A nanobody against an adenylate/guanylate cyclase domain

The surface this nanobody covers on its target, an adenylate/guanylate cyclase domain-containing protein, consists of several strands, a short loop and the neighbouring helices. It mixes hydrophobic side chains with acidic and basic ones. Nothing here is measured: all structures and outcomes come from computational prediction.

The target sequence is: MSAGTEQRKLAAIMFTDMVGYSALAQRNEALAIELLEEHRRLLRSIFPHHNGHEIETAGDAFLVELASALEATRCAVEIQRGLSARNQAQPPERPIQLRIGIHVGDVVHKDGKVMGDAVNIAARIEPLAEPGGICISNAVFEQVRNKVELPLVRLGEPELKNIDAPVVAIAARSRSQSNAGRWLLRPACLCWWWLTFSCF

The starting nanobody is: QVQLVESGGGLVRPGGSLRLSCAASGSISSFGNIGWYRQAPGKQRELVARIFFFGYLNYADSVKGRFTISRDNAKNAVYLQMNSLKPEDTAVYYCNAQSRGDGLGNYWGQGTQVTVSS

Folding the sequences together gives this model.
Amino acid sequence: MSAGTEQRKLAAIMFTDMVGYSALAQRNEALAIELLEEHRRLLRSIFPHHNGHEIETAGDAFLVELASALEATRCAVEIQRGLSARNQAQPPERPIQLRIGIHVGDVVHKDGKVMGDAVNIAARIEPLAEPGGICISNAVFEQVRNKVELPLVRLGEPELKNIDAPVVAIAARSRSQSNAGRWLLRPACLCWWWLTFSCF
Amino acid sequence: QVQLVESGGGLVRPGGSLRLSCAASGSISSFGNIGWYRQAPGKQRELVARIFFFGYLNYADSVKGRFTISRDNAKNAVYLQMNSLKPEDTAVYYCNAQSRGDGLGNYWGQGTQVTVSS
Repeated sequence: MSAGTEQRKLAAIMFTDMVGYSALAQRNEALAIELLEEHRRLLRSIFPHHNGHEIETAGDAFLVELASALEATRCAVEIQRGLSARNQAQPPERPIQLRIGIHVGDVVHKDGKVMGDAVNIAARIEPLAEPGGICISNAVFEQVRNKVELPLVRLGEPELKNIDAPVVAIAARSRSQSNAGRWLLRPACLCWWWLTFSCF
Repeated sequence: QVQLVESGGGLVRPGGSLRLSCAASGSISSFGNIGWYRQAPGKQRELVARIFFFGYLNYADSVKGRFTISRDNAKNAVYLQMNSLKPEDTAVYYCNAQSRGDGLGNYWGQGTQVTVSS
């Protein structure tokens, strides 16, 4: 059988998730919908600044494709800064907080569907971010480490469960570090392993 | 318009197992995500596990390694296999689905009680 034409490309994938949306929707559906729509408007106003392509909205989550790790990281930073400023101007019971995960890798486009390990990796990295934070994979870190003015803190542990050793951002968890952040790639090897098993 | 119906709850001893089922009135492949939340008395509803349309499985830390979420698109059903149950897992378990794309849908089932007690 002839398969439909698929297009493979290297892309940065950003996955966002709104903290606490479903619980809020259960308690106050009207407010939840209002905040959902507001965050969608804000994020969609920012994506074009970085040539971001919205692949899909999945409930309170966005899946976004960007041309490079640098653009994706800058996009995520603008989003979090915009939300932080918005939240400062709002009553404390109406926050909009996102966690953002970013990975760069191969993406396959076929008939409106998006597939590929980069999508899954970005999604798995996202929960490692604190609310209002950004978590990036080692692959993204290697491409942006000297090009962004952000404090980056490696979250990698020697015994990471089956995830890439994500390098975390950012947000301010002031953890004193004794210069022990070895940037060697053992966690990247574990990530490569994981991708092999999960993709097939 | 979407209806979600949970089943499989009950009383079980610590260390036991239960399998929850969520039957959807429409195609579950059309949702952005679908999964399970739980609410213990006096607490807010919290995520247990969910499946995104692209296949990603997202678990709460408290259930990783003990609970497994799965789906059967042909039956329009989502399942939660709960093993090694603890008293702390006692709650009402709710099926939840969220719309894909620009949709605003956030649909809940009626819930099924799970009680883990000696």

Residues are numbered sequentially along each chain, without an antibody numbering scheme. Every mutation is in the nanobody, and each mutant is built on and compared with the baseline, the best design so far.

What happens when N33D in CDR1 is combined with D102S in CDR3? Predicted binding is much weaker. In the starting design, binder N33 hydrogen-bonds to the backbone of target A58, and binder D102 forms a salt bridge with target R44. Aspartate lacks asparagine's donor group and serine carries no charge, so either loss could matter. The mutant has no reliable placement on the target, leaving its new contacts unknown.

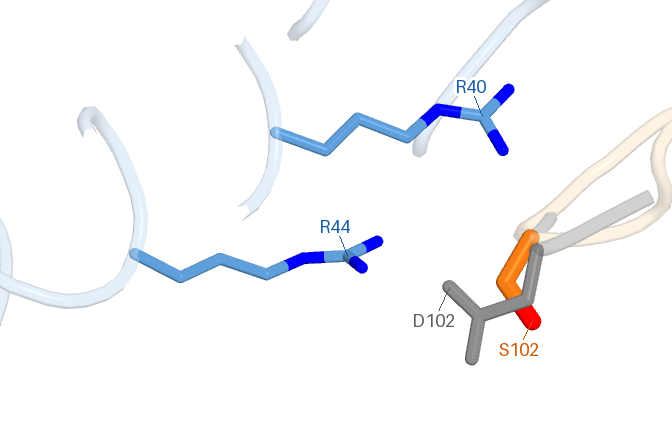
D102S near target R40 and R44, with the mutant laid onto the earlier pose, the old side chain gray, the new one orange and target residues blue. Dashes in these pictures mark polar contacts in a single prediction; the text counts only contacts that most of the models share.

How does the pair F53I and S99T fare? It gives a far poorer predicted binder, with no dependable pose. F53 in CDR2 rests against target E56 and A58, while S99 in CDR3 makes a backbone hydrogen bond with target G59. Both replacements branch close to the main chain, which might disturb either fit, but their effects cannot be separated.

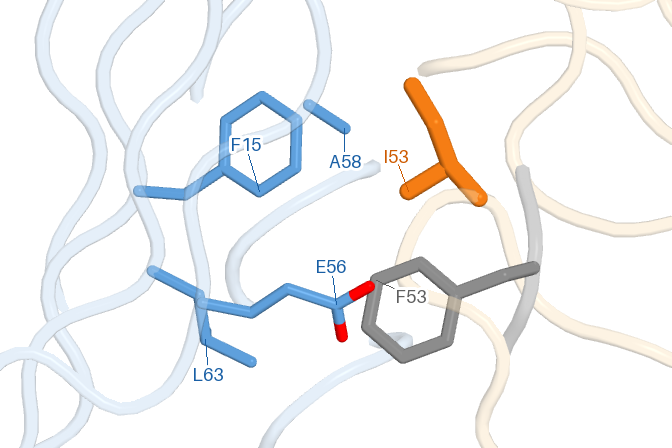
F53I with target F15, E56, A58 and L63.

What about F52Y and F53L, side by side in CDR2? Predicted binding is again much weaker. The original rings sit together on the target's strands, F52 against target F15 and A58, and F53 against target E56 and A58. One gains a hydroxyl and the other becomes smaller and aliphatic. With the mutant's position uncertain, this pair alone cannot tell us which matters.

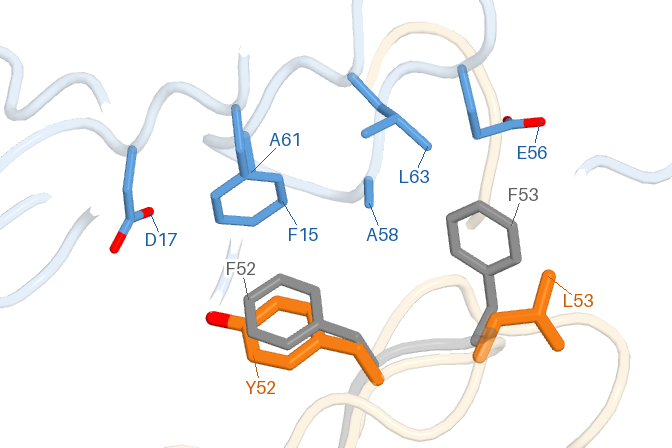
F52Y and F53L laid onto the earlier pose, near target F15, D17, E56, A58, A61 and L63.

What follows from Y56E in CDR2 together with N106F in CDR3? The mutant is a much poorer predicted binder. Binder Y56 lies against helix residues A123 and R124 of the target and hydrogen-bonds to the A123 backbone, whereas binder N106 only grazes target Y21, S22 and A25. Glutamate might seem to suit a nearby arginine, but it gives up the ring's broad surface. That explanation is tentative, since N106F comes along and no clear pose emerges.

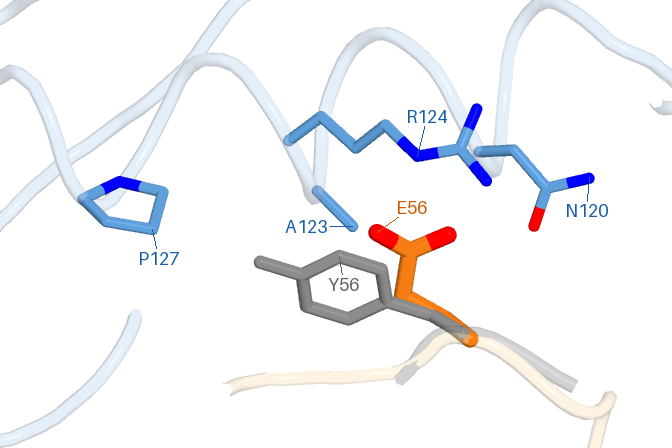
Y56E laid onto the earlier pose, beside target N120, A123, R124 and P127.

And if N106F is paired with Q98Y? Predicted binding is far weaker, and the model cannot place the nanobody with confidence. Q98 in CDR3 hydrogen-bonds to target S22 and the backbone of target D60, and rests on target G59. A tyrosine may be too bulky for that polar spot, though N106F, shared with the previous mutant, could also be responsible.

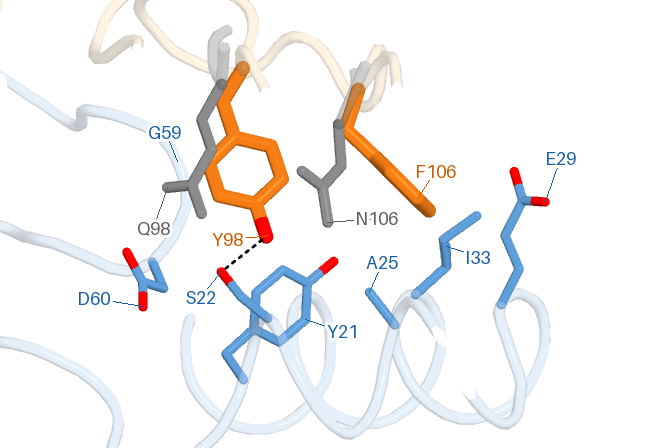
Q98Y and N106F with target Y21, S22, A25, G59 and D60.

What do F52Y and N58R do together in CDR2? They make a better predicted binder, and both enter the baseline. Binder N58 only brushes target P127, but the longer, positive R58 forms salt bridges with target D17 and E126. Binder Y52 keeps its contact with target F15 while losing that with target A58, and binder R50 gains a hydrogen bond to target S22. The new charge pairing is a plausible reason, although neither mutation is isolated here. The result also turns suspicion toward F53L in the earlier pair.

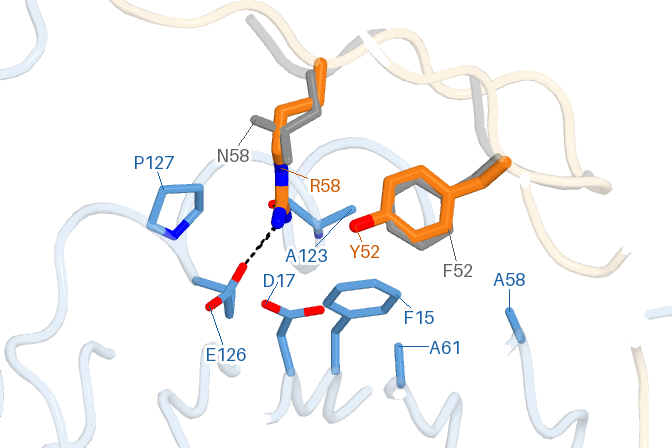
F52Y and N58R with target F15, D17, A58, E126 and P127.

What is the effect of R50E, a charge reversal in CDR2? Predicted binding becomes much weaker. Binder R50 has a salt bridge with target D60 and a hydrogen bond to target S22, while E50 holds no lasting contact. The bond from binder N33 to target A58 also disappears. With target D17 and D60 nearby, this acidic patch probably welcomes a positive side chain and repels a negative one.

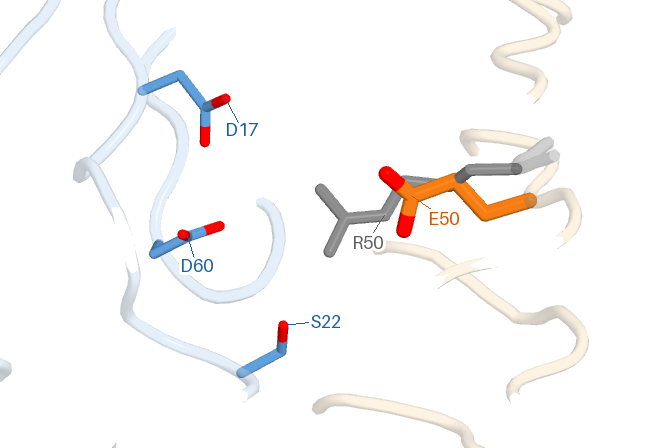
R50E with target D17, S22 and D60.

How does G32F in CDR1 work out alongside F53G? The result is a far poorer predicted binder whose position is unresolved. Binder G32 has only a glancing contact with target A58, and binder F53 lies on target E56 and A58. Removing the ring at 53 probably leaves a gap that a ring at 32 does not fill, and the added bulk could itself interfere.

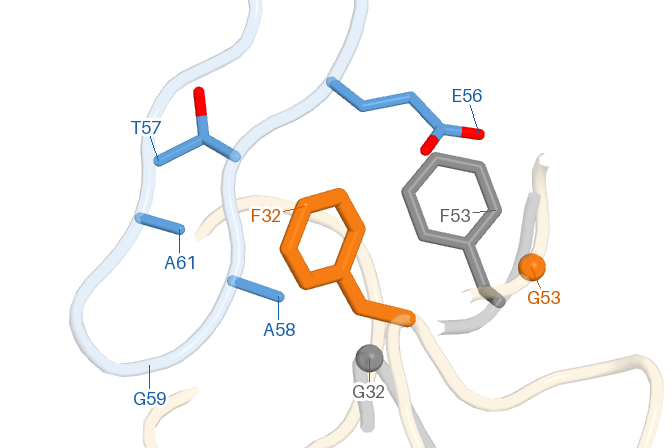
G32F and F53G with target E56, T57, A58, G59 and A61.

What comes of Y52N and F54K? Predicted binding is much weaker, with no trustworthy pose. Binder Y52 leans on target F15, and binder F54 covers a hydrophobic patch made of target F15, L63, V119 and A123. Swapping these CDR2 rings for a small amide and a charged lysine likely spoils that nonpolar fit, though the share of each is unknown.

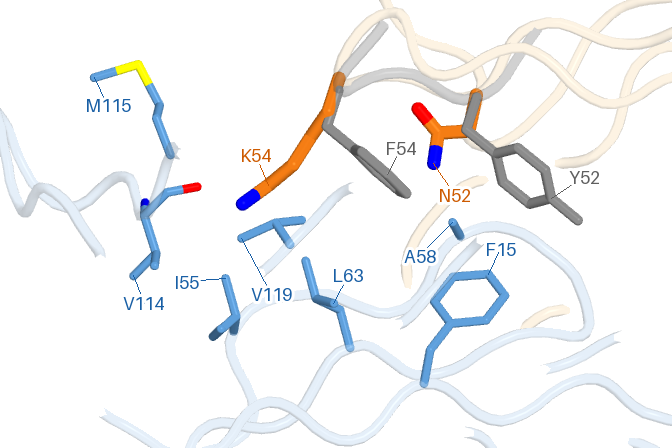
Y52N and F54K laid onto the earlier pose, near target F15, A58, L63 and V119.

What does G103F change in CDR3? Predicted binding is stronger, and the mutation joins the baseline. The local contacts do not explain it: binder G103 makes a backbone hydrogen bond to target R40, which F103 hardly reaches, and neighbouring binder D102 loses its own bond to R40. Farther away, binder Y52 and F53 gain contact with target A61, and F53 with target L63. Replacing a flexible glycine may reshape the loop and let CDR2 seat more closely.

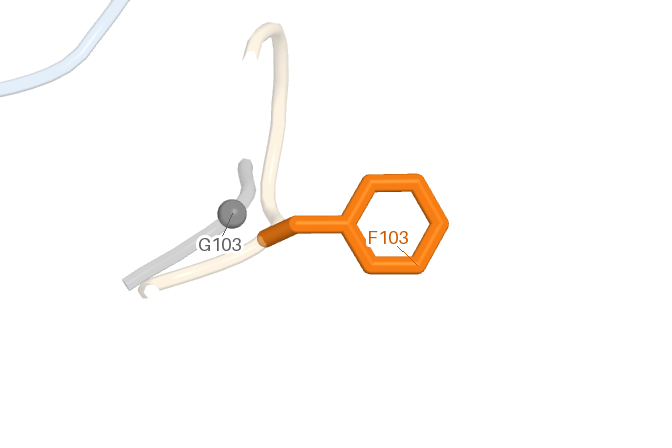
G103F, with no target residue close enough to be drawn.

Where do L57I in CDR2 and S99E in CDR3 lead? They give a much poorer predicted binder. Neither leucine nor isoleucine at binder position 57 keeps a steady hold on the target. Binder S99 has its backbone bond with target G59, but E99 only skims target T57, A58 and G59. Binder Y52 also loses a hydrogen bond to target D17, present in the current baseline, and both Y52 and F53 come away from target A61. S99E looks the likelier cause.

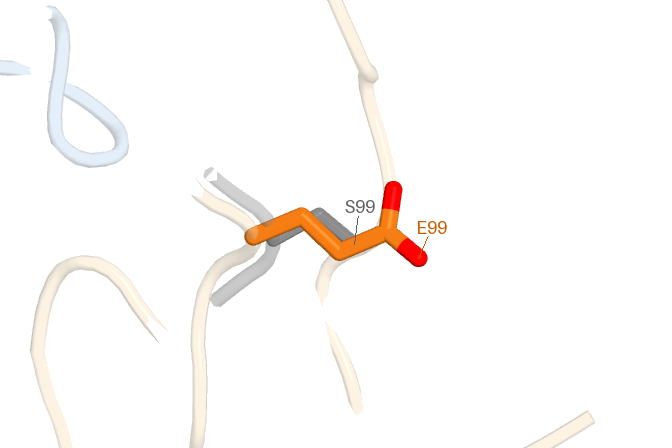
S99E, with no target residue near enough to be shown.

What happens when Y52F restores the original phenylalanine? Predicted binding is far weaker. Binder Y52 rests on target F15 and A61 and hydrogen-bonds to target D17, whereas F52 retains only the F15 contact. Binder F53 loses target A61 and L63 too, and a salt bridge regained between binder R50 and target D17 does not compensate. Since only a hydroxyl is removed, its bond to D17 plausibly positions both rings in this baseline.

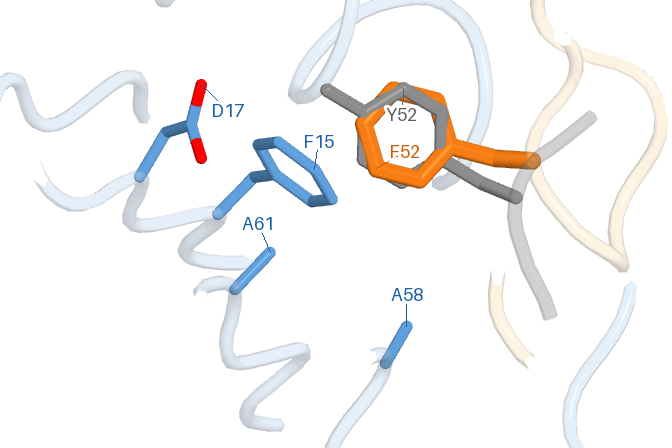
Y52F with target F15, D17, A58 and A61.

How does S99E behave alone? It makes a far poorer predicted binder, so L57I is not needed to explain the earlier drop. The backbone bond to target G59 again gives way to marginal contact, and binder Y52 and F53 again lose target A61. A long, negative side chain may fit badly beside this tight loop, which also carries the target's acidic D60.

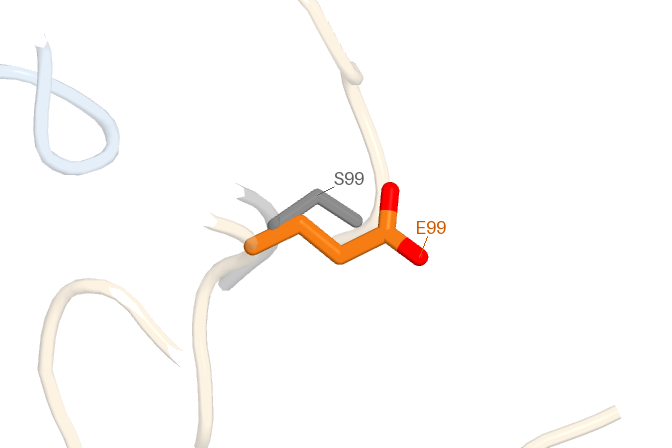
S99E on its own, with no target residue within drawing distance.

What is the outcome of Y56F with F103L? Predicted binding is stronger, and both mutations are kept. Binder F56 lies on target A123 and R124 just as Y56 does, suggesting that the ring serves here without its hydroxyl. Binder L103, like F103, scarcely meets target R40, but binder D102 recovers its backbone bond to that arginine. This may help, though the contacts change little and neither mutation can be credited alone.

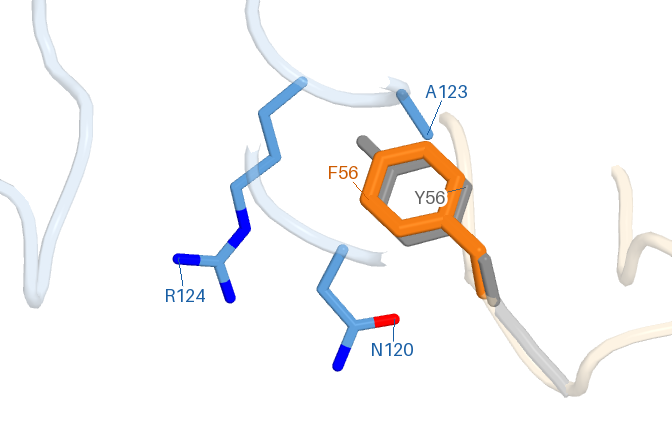
Y56F with target N120, A123 and R124.

What does F53L do by itself? The mutant is a much poorer predicted binder and has no settled pose. In this baseline, binder F53 spreads over target E56, T57, A58, A61 and L63. Leucine is also hydrophobic, so the size and flat shape of the ring seem to be what counts. That reading fits the earlier mutants with leucine, isoleucine or glycine here.

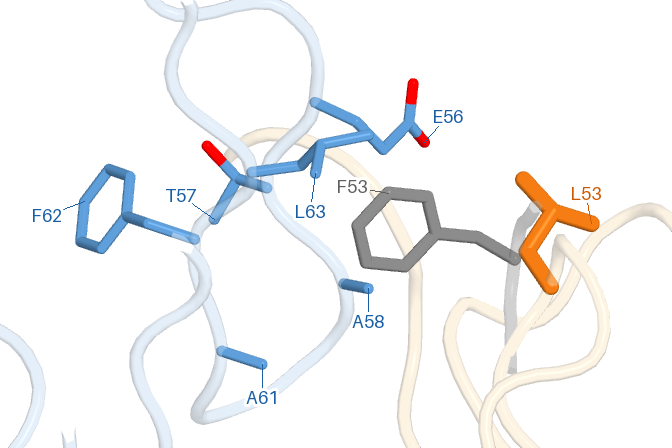
F53L with target E56, T57, A58, A61, F62 and L63.

How does R50V combine with N106L? Predicted binding is much weaker, and the placement is again unreliable. Valine cannot reproduce the salt bridge from binder R50 to target D60 or its hydrogen bond to target S22. Binder N106 makes only faint contact with target Y21 and A25. Losing the arginine is the more likely cause, in line with R50E, but N106L may contribute.

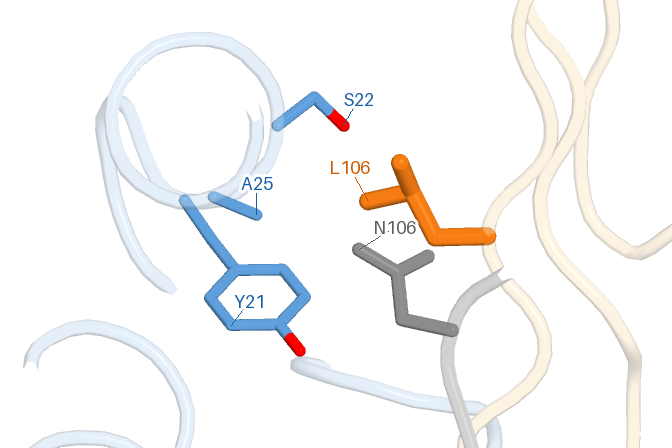
N106L with target Y21, S22 and A25.

The best design overall carries F52Y, Y56F, N58R and G103L. It is a far better predicted binder than the starting nanobody, and its interface is modelled with confidence.

Its sequence is: QVQLVESGGGLVRPGGSLRLSCAASGSISSFGNIGWYRQAPGKQRELVARIYFFGFLRYADSVKGRFTISRDNAKNAVYLQMNSLKPEDTAVYYCNAQSRGDLLGNYWGQGTQVTVSS

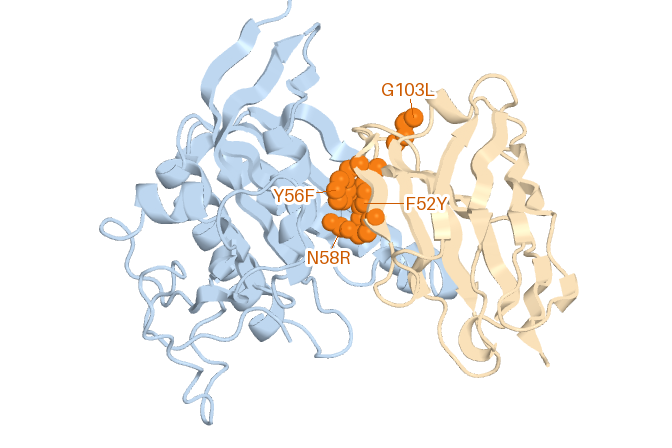
The whole final complex, with the target pale blue, the nanobody pale orange and side chains that differ from the start as orange spheres.

So what does this target want from a binder? The predictions favor an aromatic CDR2 supported by positive charge. Binder Y52 offers a ring to target F15 and a hydroxyl to target D17, and F53 lies across the target's strands. Binder F54 and F56 cover the surface running from target L63 to A123 and R124. Arginines at binder positions 50 and 58 meet the acidic D60, D17 and E126 of the target. Support is firmest for R50, Y52 and F53, each tested alone.

In CDR3, the predictions favor serine at 99, beside target G59, and a hydrophobic residue over glycine at 103, probably for an indirect reason. Binder Q98 and D102 keep polar contacts with target S22 and R44, and N33 in CDR1 bonds to target A58, though these are changed only in pairs. Framework Y37, R45 and W108 rest on the target helix bearing S22 and Q26 and remain untested. The predictions argue against glutamate at binder positions 50 or 99, against dropping the hydroxyl at 52, and against trading the ring at 53 for something smaller.